# Designing a minibinder against the exposed strand of a turtle NLRP1 domain

A glutamate gives this site its character. It sits in the middle of a target strand whose backbone is open to pairing, with a leucine beside it and a tryptophan and a cysteine just beyond the strand's end. A binder here has to satisfy a negative charge and cover greasy neighbors at once. The target is NACHT, LRR and PYD domains-containing protein 1 (NLRP1) from Durocryptodira, a group of turtles; the chain modelled may be one domain of it. Every structure and effect described here is a plausible but untested prediction from a computed model.

Target sequence: MPFQSVEFSKNQISELSLKWCRVTAAACGDLTGLLITSQSLTEMDLGGNDLGDDGVRWALCVGLKRPYCKLQKLELESCRVTAAACGDLAAVLTTSQSLTELNLAFNSVGDSGARLLCEGLKHPNCKLQKLNLKYVSITEEMRAELDAVKDRKPDLVIQIR

Starting design, a 63-residue minibinder: QKPRAFAYIRFKRDEGENLDDFKKEAEEELRLILKAVGFDDYDSLSKVFVRVNDDSVEFKFRV

Folding the sequences together gives this model.
Amino acid sequence: MPFQSVEFSKNQISELSLKWCRVTAAACGDLTGLLITSQSLTEMDLGGNDLGDDGVRWALCVGLKRPYCKLQKLELESCRVTAAACGDLAAVLTTSQSLTELNLAFNSVGDSGARLLCEGLKHPNCKLQKLNLKYVSITEEMRAELDAVKDRKPDLVIQIR
Amino acid sequence: QKPRAFAYIRFKRDEGENLDDFKKEAEEELRLILKAVGFDDYDSLSKVFVRVNDDSVEFKFRV
């Protein structure tokens, strides 16, 4: 039986954590409805769920780019995110007016993914204050590139070790 | 071995909103969120911890 579509009305949700709750990429489609419609949701933690690149690219990032999205903190620790989703995440960094914290720890995004994120961080529209990239399979050369971003943005915290 | 974590959802009450109405609406929205992520069996959850504050209600449970 296919999962039924859920219509979110005006809601008062402010924080949602479904960490380690067996949330799937398909469920991210329905959760994007919250990102599109909520005026109160500021924190979402989906860490430890096998969302994959598809859940992130085609659901979460679509919602996060919406002009009325108010989300401030997104945690995607251990979500099987790779370089394939990092272009869309970088686009979120350049378009979101509200996102200040992003956690991608324990996702093997690699140097290519990290470089895309680095370009997003440098963009003048990026409002991010904290990026967690611990244990994301990057070289010391890529870590040095990320550290150098702080010269342009001294208040930005990047966790890479 | 996965860390043991509870699902956690917080709803904020609008100024002047009746508390009993707010709690009821929050529970209804919680059921919709759980349905969206595949937890159709809200009533079968063994324990839901509820904390009621002046301006919010928090739900904590394990799935």

## The site and the first template

The glutamate is E15, on the target strand running from S14 to K19. Before it comes a loop from V6 to I13, after it a loop holding W20 and C21, and nearby a helix with A27, D30, L31 and L34. The binder lays its first strand along the target's, through backbone hydrogen bonds, and sets its first helix against the target's loop and helix. Each variant below was built on the template, meaning the best design so far, and replaced it only if it ranked better.

## The pairing strand and the helix beside it

R10H + E29Q + F39Q ranked far worse than the template. In the template, the binder's R10 paired through its backbone with the target's S14 and E15, E29 on the helix packed on F8 and N11 and hydrogen-bonded to N11, and F39 in a loop packed on C21. The model could not place the new side chains reliably, so there are no new contacts to compare. One likely factor is lost charge: glutamine is neutral, and histidine is a weaker match for E15 than arginine.

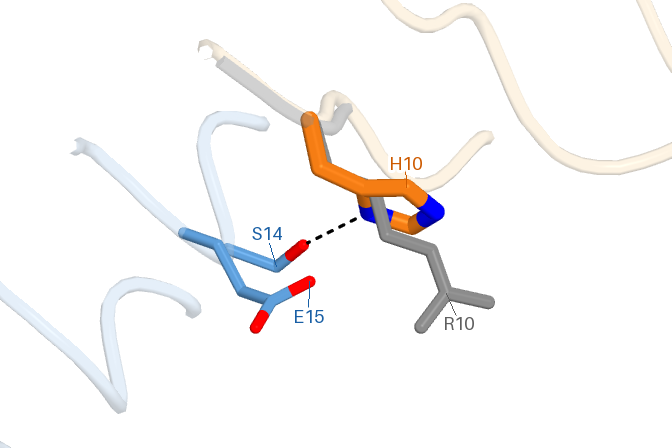
R10H on the binder, with the old side chain in gray, the new one in orange and the target's S14 and E15 in blue. Each close-up shows one of several predicted models, with close polar atoms joined by dashes; the description keeps to bonds found in a majority of the models.

A7V + I33M outperformed the template in silico and became the new one. A7, on the strand, had made only passing contact with the target; V7 packed on L18. On the helix, I33 had packed on the target's L34, while M33 reached I13 and L16 instead. Elsewhere, V37 lost L31 and V63 lost C21. The gain probably reflects larger nonpolar side chains covering more of a nonpolar surface, though the two mutations were not tested apart.

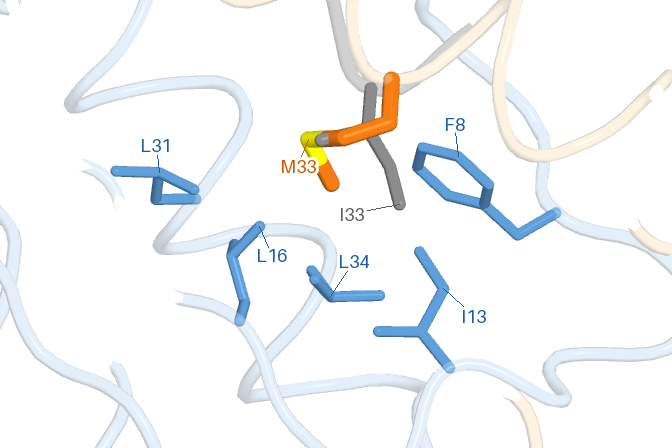
I33M on the binder, with the target's F8, I13, L16, L31 and L34.

With F11V + E25Q, predicted affinity fell sharply. The binder's F11 had packed on the target's Q12 and I13 from the strand, and E25 on the helix had formed a salt bridge with the target's K10. No dependable pose emerged for either replacement. Valine is smaller and not aromatic, and glutamine cannot form a salt bridge, so either change could have contributed.

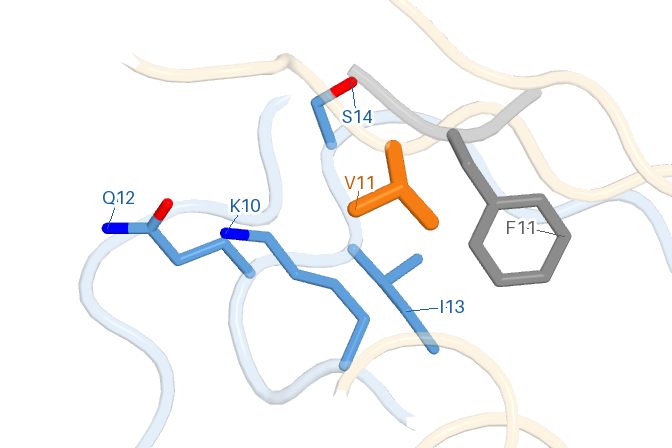
F11V on the binder, with the target's K10, Q12, I13 and S14.

R10K + F11V also underperformed by a wide margin in silico. The binder's new K10 kept the backbone pairing with the target's S14 and E15 and added a salt bridge with E15. V11 touched N11 as well as Q12 and I13, and K12 gained packing on S14, but E17 and F22 both let go of Q12. The loss of F11's aromatic bulk is a reasonable suspect, yet V11's own contacts did not shrink, so they do not explain the size of the drop.

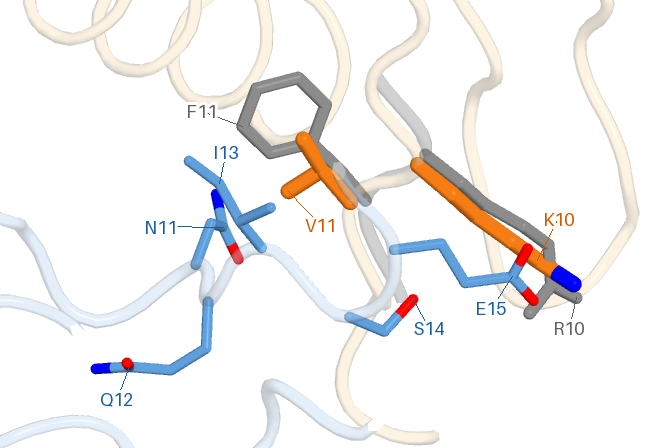
R10K and F11V on the binder, with the target's N11, Q12, I13, S14 and E15.

R10K + E17Q + A36V ranked better and became the template. The binder's K10 again held its backbone bonds and formed a salt bridge with the target's E15. Q17, in a loop, gave up E17's salt bridge with the target's K10 but kept its hydrogen bond to Q12. On the helix, A36 had packed only on D30; V36 reached V6, F8 and A27 too. F6 also gained backbone pairing with K19, and A5 moved from W20 to C21, while M33 lost I13. Valine's extra nonpolar bulk probably helped, but the three mutations share the credit.

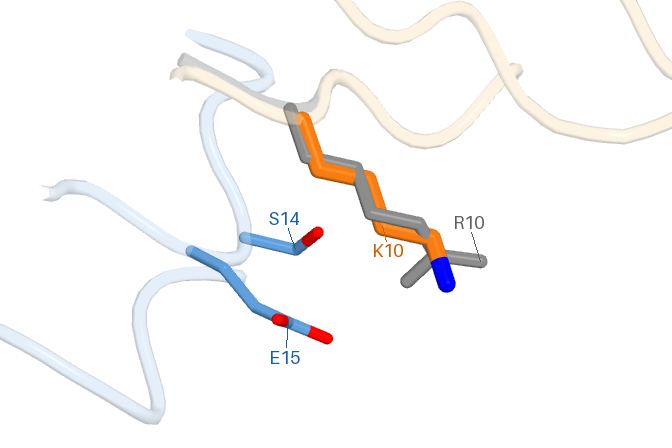
R10K on the binder, with the target's S14 and E15.

## The strand's first half and the loop before it

R4K + V7I + E25F ranked worse than the template. R4, in the loop before the strand, had barely brushed the target's K19 and W20, and K4 did no more. I7 kept L18 and added C21, and F25 packed on Q12, where E25 had only grazed it. Against those gains, E29 lost its packing on N11. A plausible cost is the negative charge removed at position 25, near the target's K10.

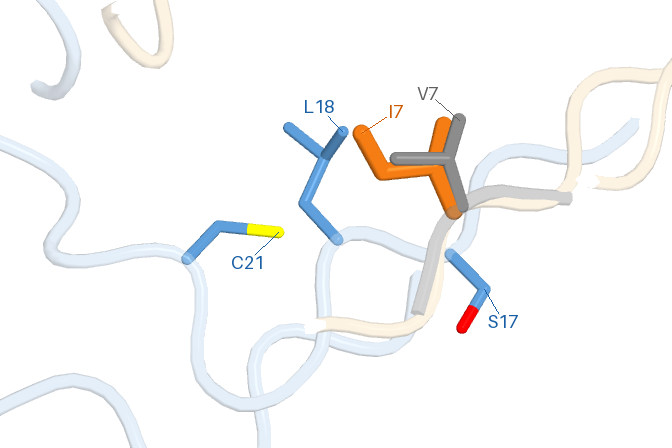
V7I on the binder, with the target's S17, L18 and C21.

F6L + F22W + E29Q sent predicted affinity down sharply. The binder's F6 had paired with and packed on the target's K19; L6 kept only glancing contacts. W22 still packed on Q12, as F22 had. Q29 shifted to I13, giving up E29's hydrogen bond to N11, and V36 lost V6, F8 and D30. Losing the charge at position 29 may have mattered, though the damage was spread too widely to assign.

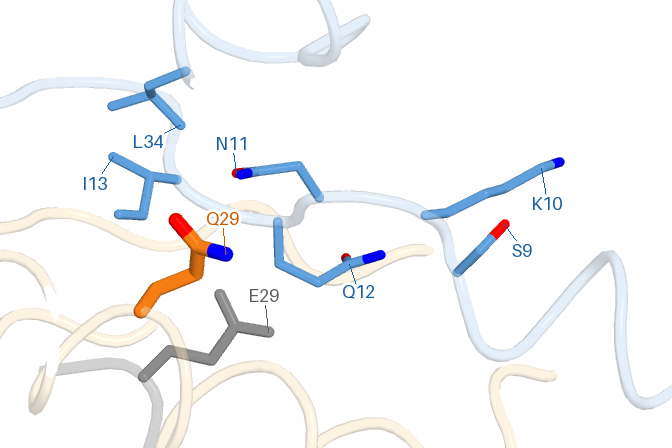
E29Q on the binder, with the target's S9, K10, N11, Q12, I13 and L34.

R4L + F22L underperformed the template in silico. L4 touched the target's W20 as faintly as R4 had. On the helix, F22 had packed on Q12, while L22 only skimmed it. A5 picked up W20, but F6 lost both its pairing with K19 and its packing there, and V36 lost F8. Leucine's lack of an aromatic ring may explain the thinner cover over Q12.

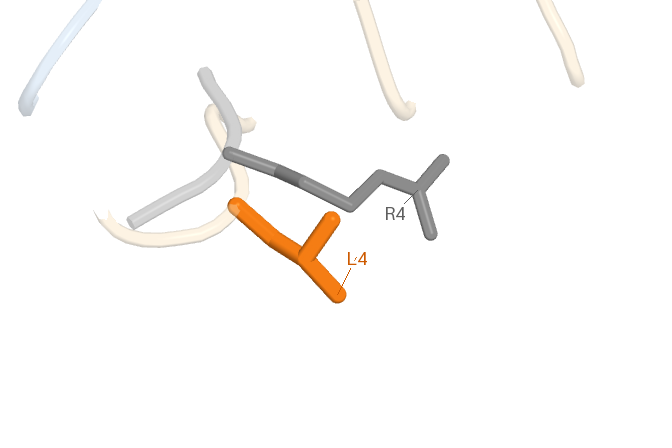
R4L on the binder, with no target residue close enough to be drawn.

R4I + Y8F + K10F ranked far worse. Two of these positions lie at the heart of the paired strand: the binder's Y8 packed on the target's E15 and shared a backbone bond with S17, while K10 paired with S14 and E15 and formed the salt bridge with E15. The modelled pose was too uncertain to read contacts from. The clearest chemical objection is to K10F, since phenylalanine has no charge to offer E15.

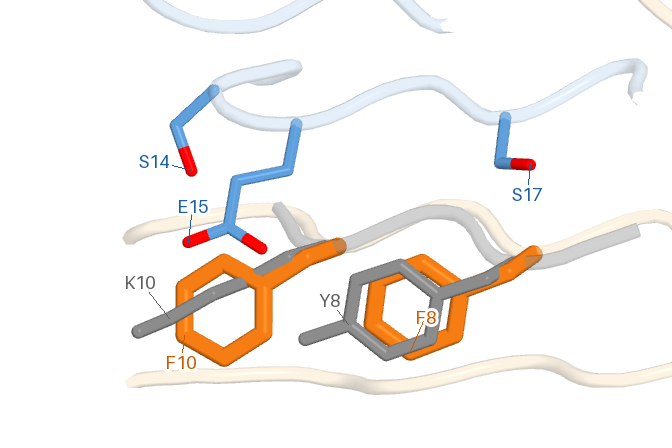
K10F and Y8F on the binder, with the target's S14, E15 and S17.

## Where the strand and helix meet the target's loop

With I9V + E25S + E29V, predicted affinity fell a long way. The binder's I9 had packed on the target's I13 and L16; the smaller V9 kept only I13. S25 made no lasting contact, and V29 grazed I13 where E29 had held N11. There were gains, including a salt bridge from K35 to D30, but F6 lost K19 and M33 lost F8. Swapping two acidic side chains for neutral ones near the target's K10 is a likely part of the cost.

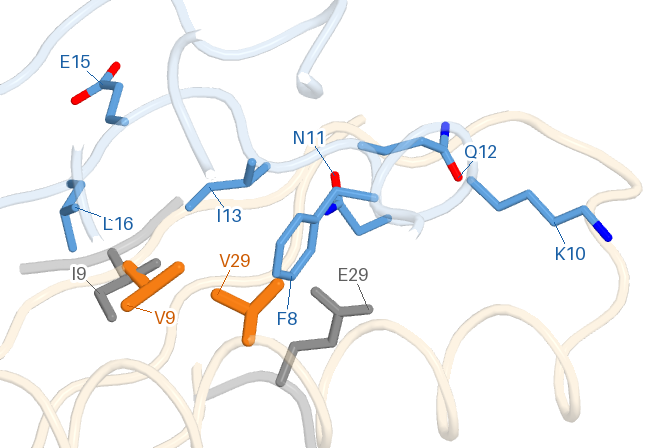
E29V and I9V on the binder, with the target's F8, K10, N11, Q12, I13, E15 and L16.

A5L + Y8L was another variant that ranked far below the template. A5 had packed on the target's C21 just before the strand, and Y8 on E15 within it. The model gave no trustworthy placement for either leucine. Replacing tyrosine removes both an aromatic ring and a polar group beside E15, which may be part of the reason; the effect of a bulkier residue at position 5 cannot be separated.

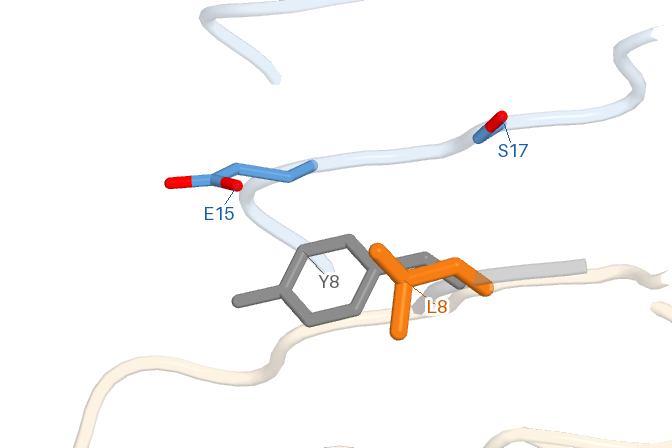
Y8L on the binder, with the target's E15 and S17.

R4G + F11P + D14E underperformed heavily in silico. R4 had contributed little contact, F11 had packed on the target's Q12 and I13, and D14, in the loop after the strand, had hydrogen-bonded to Q12. The new interface could not be modelled with confidence. F11P is the most drastic change in size and character, trading an aromatic side chain for a small ring, and is the likeliest source of trouble.

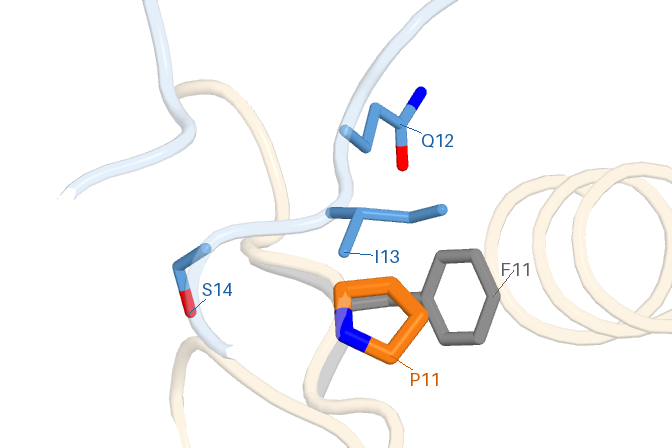
F11P on the binder, with the target's Q12, I13 and S14.

R4Y + E29S ranked far worse. Even as a tyrosine, position 4 barely met the target's W20. S29 lost all steady contact, where E29 had packed on and hydrogen-bonded to N11. A5 also lost C21, and M33 lost L31. Serine is short and uncharged, which probably left the N11 side of the site unattended.

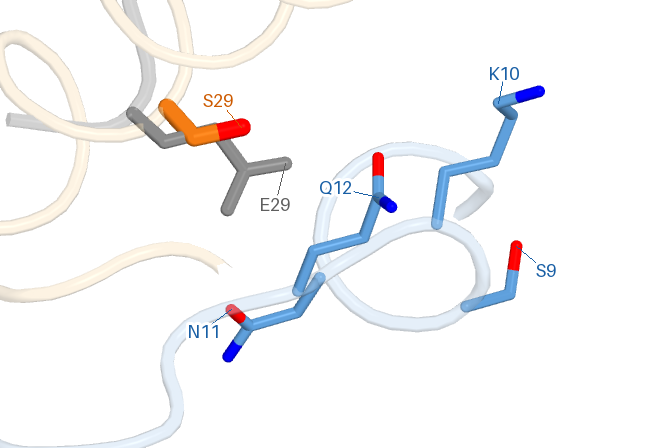
E29S on the binder, with the target's S9, K10, N11 and Q12.

F11Y + F22Y + L32M brought a large drop in predicted affinity. Y11 packed on the target's Q12 and I13 just as F11 had. Y22, however, lost its hold on Q12, and M32 kept V6 but not F8. K12 gained S14, while F6 lost K19 and M33 lost L31. The added polar groups on two formerly nonpolar rings may have been unwelcome, but the contacts do not show which mutation did most harm.

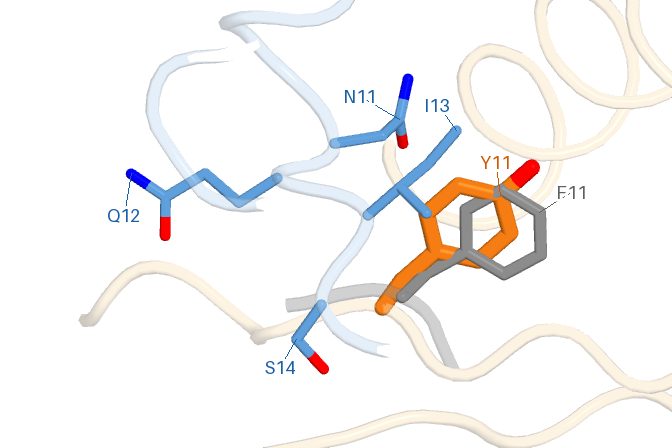
F11Y on the binder, with the target's N11, Q12, I13 and S14.

## The turn after the strand and the far end of the helix

F11W + D14Q + V36F ranked worse than the template. W11 matched F11's contacts with the target's Q12 and I13, and Q14 packed on Q12 instead of hydrogen-bonding to it. F36 kept A27 and found F3, but lost V6, F8 and D30. A5, E29 and M33 lost C21, N11 and L31 in turn. Phenylalanine may simply be too large for the place valine filled at position 36.

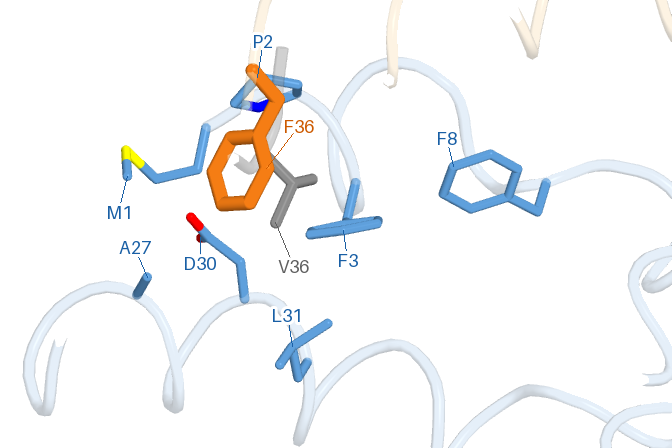
V36F on the binder, with the target's M1, P2, F3, F8, A27, D30 and L31.

D14E + R51K + V63L outperformed the template in silico and took its place. E14 packed on the target's Q12, where D14 had hydrogen-bonded to it. Positions 51 and 63 made no steady contact before or after. The one gain elsewhere was a hydrogen bond from E29's side chain to the backbone of Q12. All three mutations conserve charge or nonpolar character, which suits a gentle change, but the contacts explain the improvement only thinly.

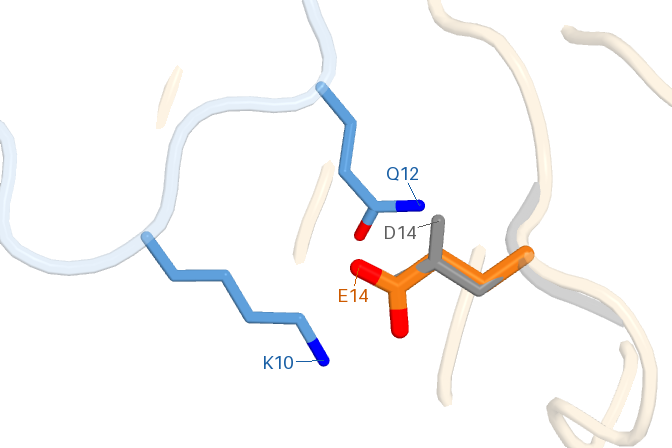
D14E on the binder, with the target's K10 and Q12.

F6I + F11Y ranked worse. I6 kept the backbone pairing with the target's K19 but lost F6's packing on it. Y11 held I13 and let go of Q12. E29 lost both N11 and its new bond to Q12, and M33 lost L31. Isoleucine has no aromatic face to lay against K19, a probable share of the loss.

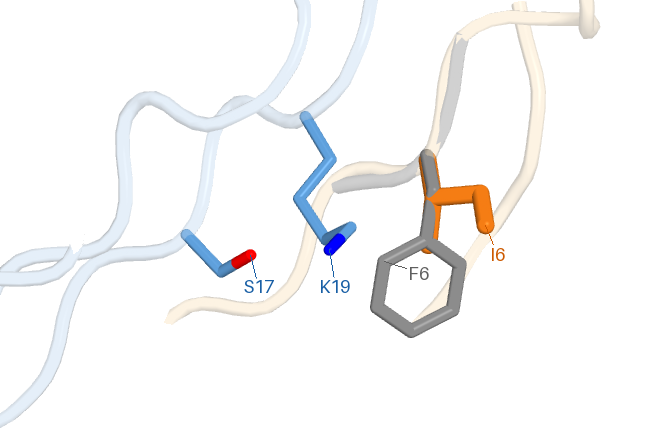
F6I on the binder, with the target's S17 and K19.

A5G + F22E + E29R fell far behind the template in predicted affinity. G5 gained a backbone bond with the target's W20 but lost A5's packing on C21. E22 bonded to N11 through its backbone and no longer packed on Q12. R29's side chain bonded to the backbone of N11, in place of E29's bond to Q12. K12 and Q17 lost their hydrogen bonds to Q12, and L32 lost V6, outweighing new contacts at S40, V23 and C21. Reversing the charge at position 29, close to the target's K10, is a likely contributor.

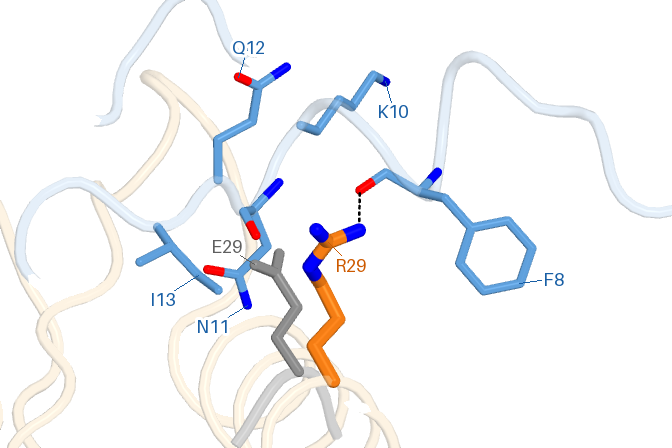
E29R on the binder, with the target's F8, K10, N11, Q12 and I13.

## The best design and what the site asks for

The best design overall was the D14E + R51K + V63L variant, which also carries A7V, I33M, R10K, E17Q and A36V. It ranked far better than the starting design, and its interface was modelled with confidence.

Final design: QKPRAFVYIKFKREEGQNLDDFKKEAEEELRLMLKVVGFDDYDSLSKVFVKVNDDSVEFKFRL

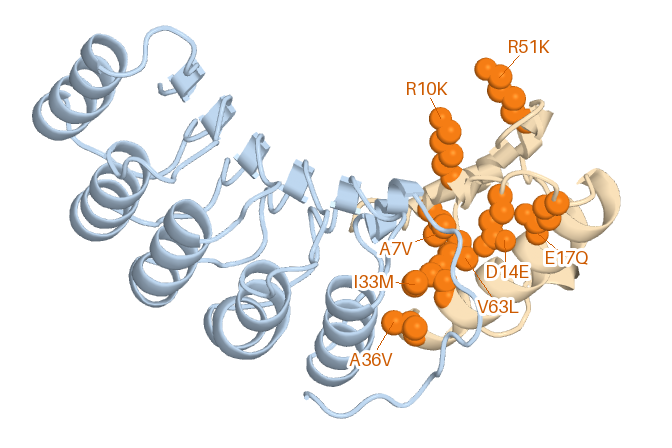
The whole final complex, with the target in pale blue, the binder in pale orange and the side chains that differ from the start as orange spheres.

The predictions favor a binder strand that pairs with the target from Q12 to K19 and places a basic residue opposite E15. Lysine at position 10 appeared in a variant that ranked better, and histidine and phenylalanine only in ones that ranked far worse. Beside it, aromatic residues at 6, 8 and 11 look worth keeping. Position 11 was the least forgiving: valine, proline, tyrosine and tryptophan all came in losing variants. R10K lost alongside F11V but later joined a winning set, which points toward F11V without proving it.

On the helix, the predictions favor glutamate at 29, facing N11 and Q12 near the target's K10. Glutamine, valine, serine and arginine there all accompanied large losses. Glutamate at 25 has similar, weaker support. Phenylalanine at 22 was never improved upon by tryptophan, leucine, tyrosine or glutamate, though always in company with other mutations.

The greasy contacts call for medium-sized nonpolar side chains: valine at 7 and 36, isoleucine at 9, leucine at 32 and methionine at 33. More bulk did not pay at 7 or 36 in the sets tried. Alanine at 5 also seems best left alone, since both leucine and glycine came with large losses. Position 4 barely touches the target, and five replacements there brought no gain, so it offers little guidance.

What to avoid, then, is neutralizing or reversing the charges at 10 and 29, and trimming the aromatic residues along the strand. Because nearly every variant combined mutations, single changes at 11, 29 and 10 would be the most informative next test.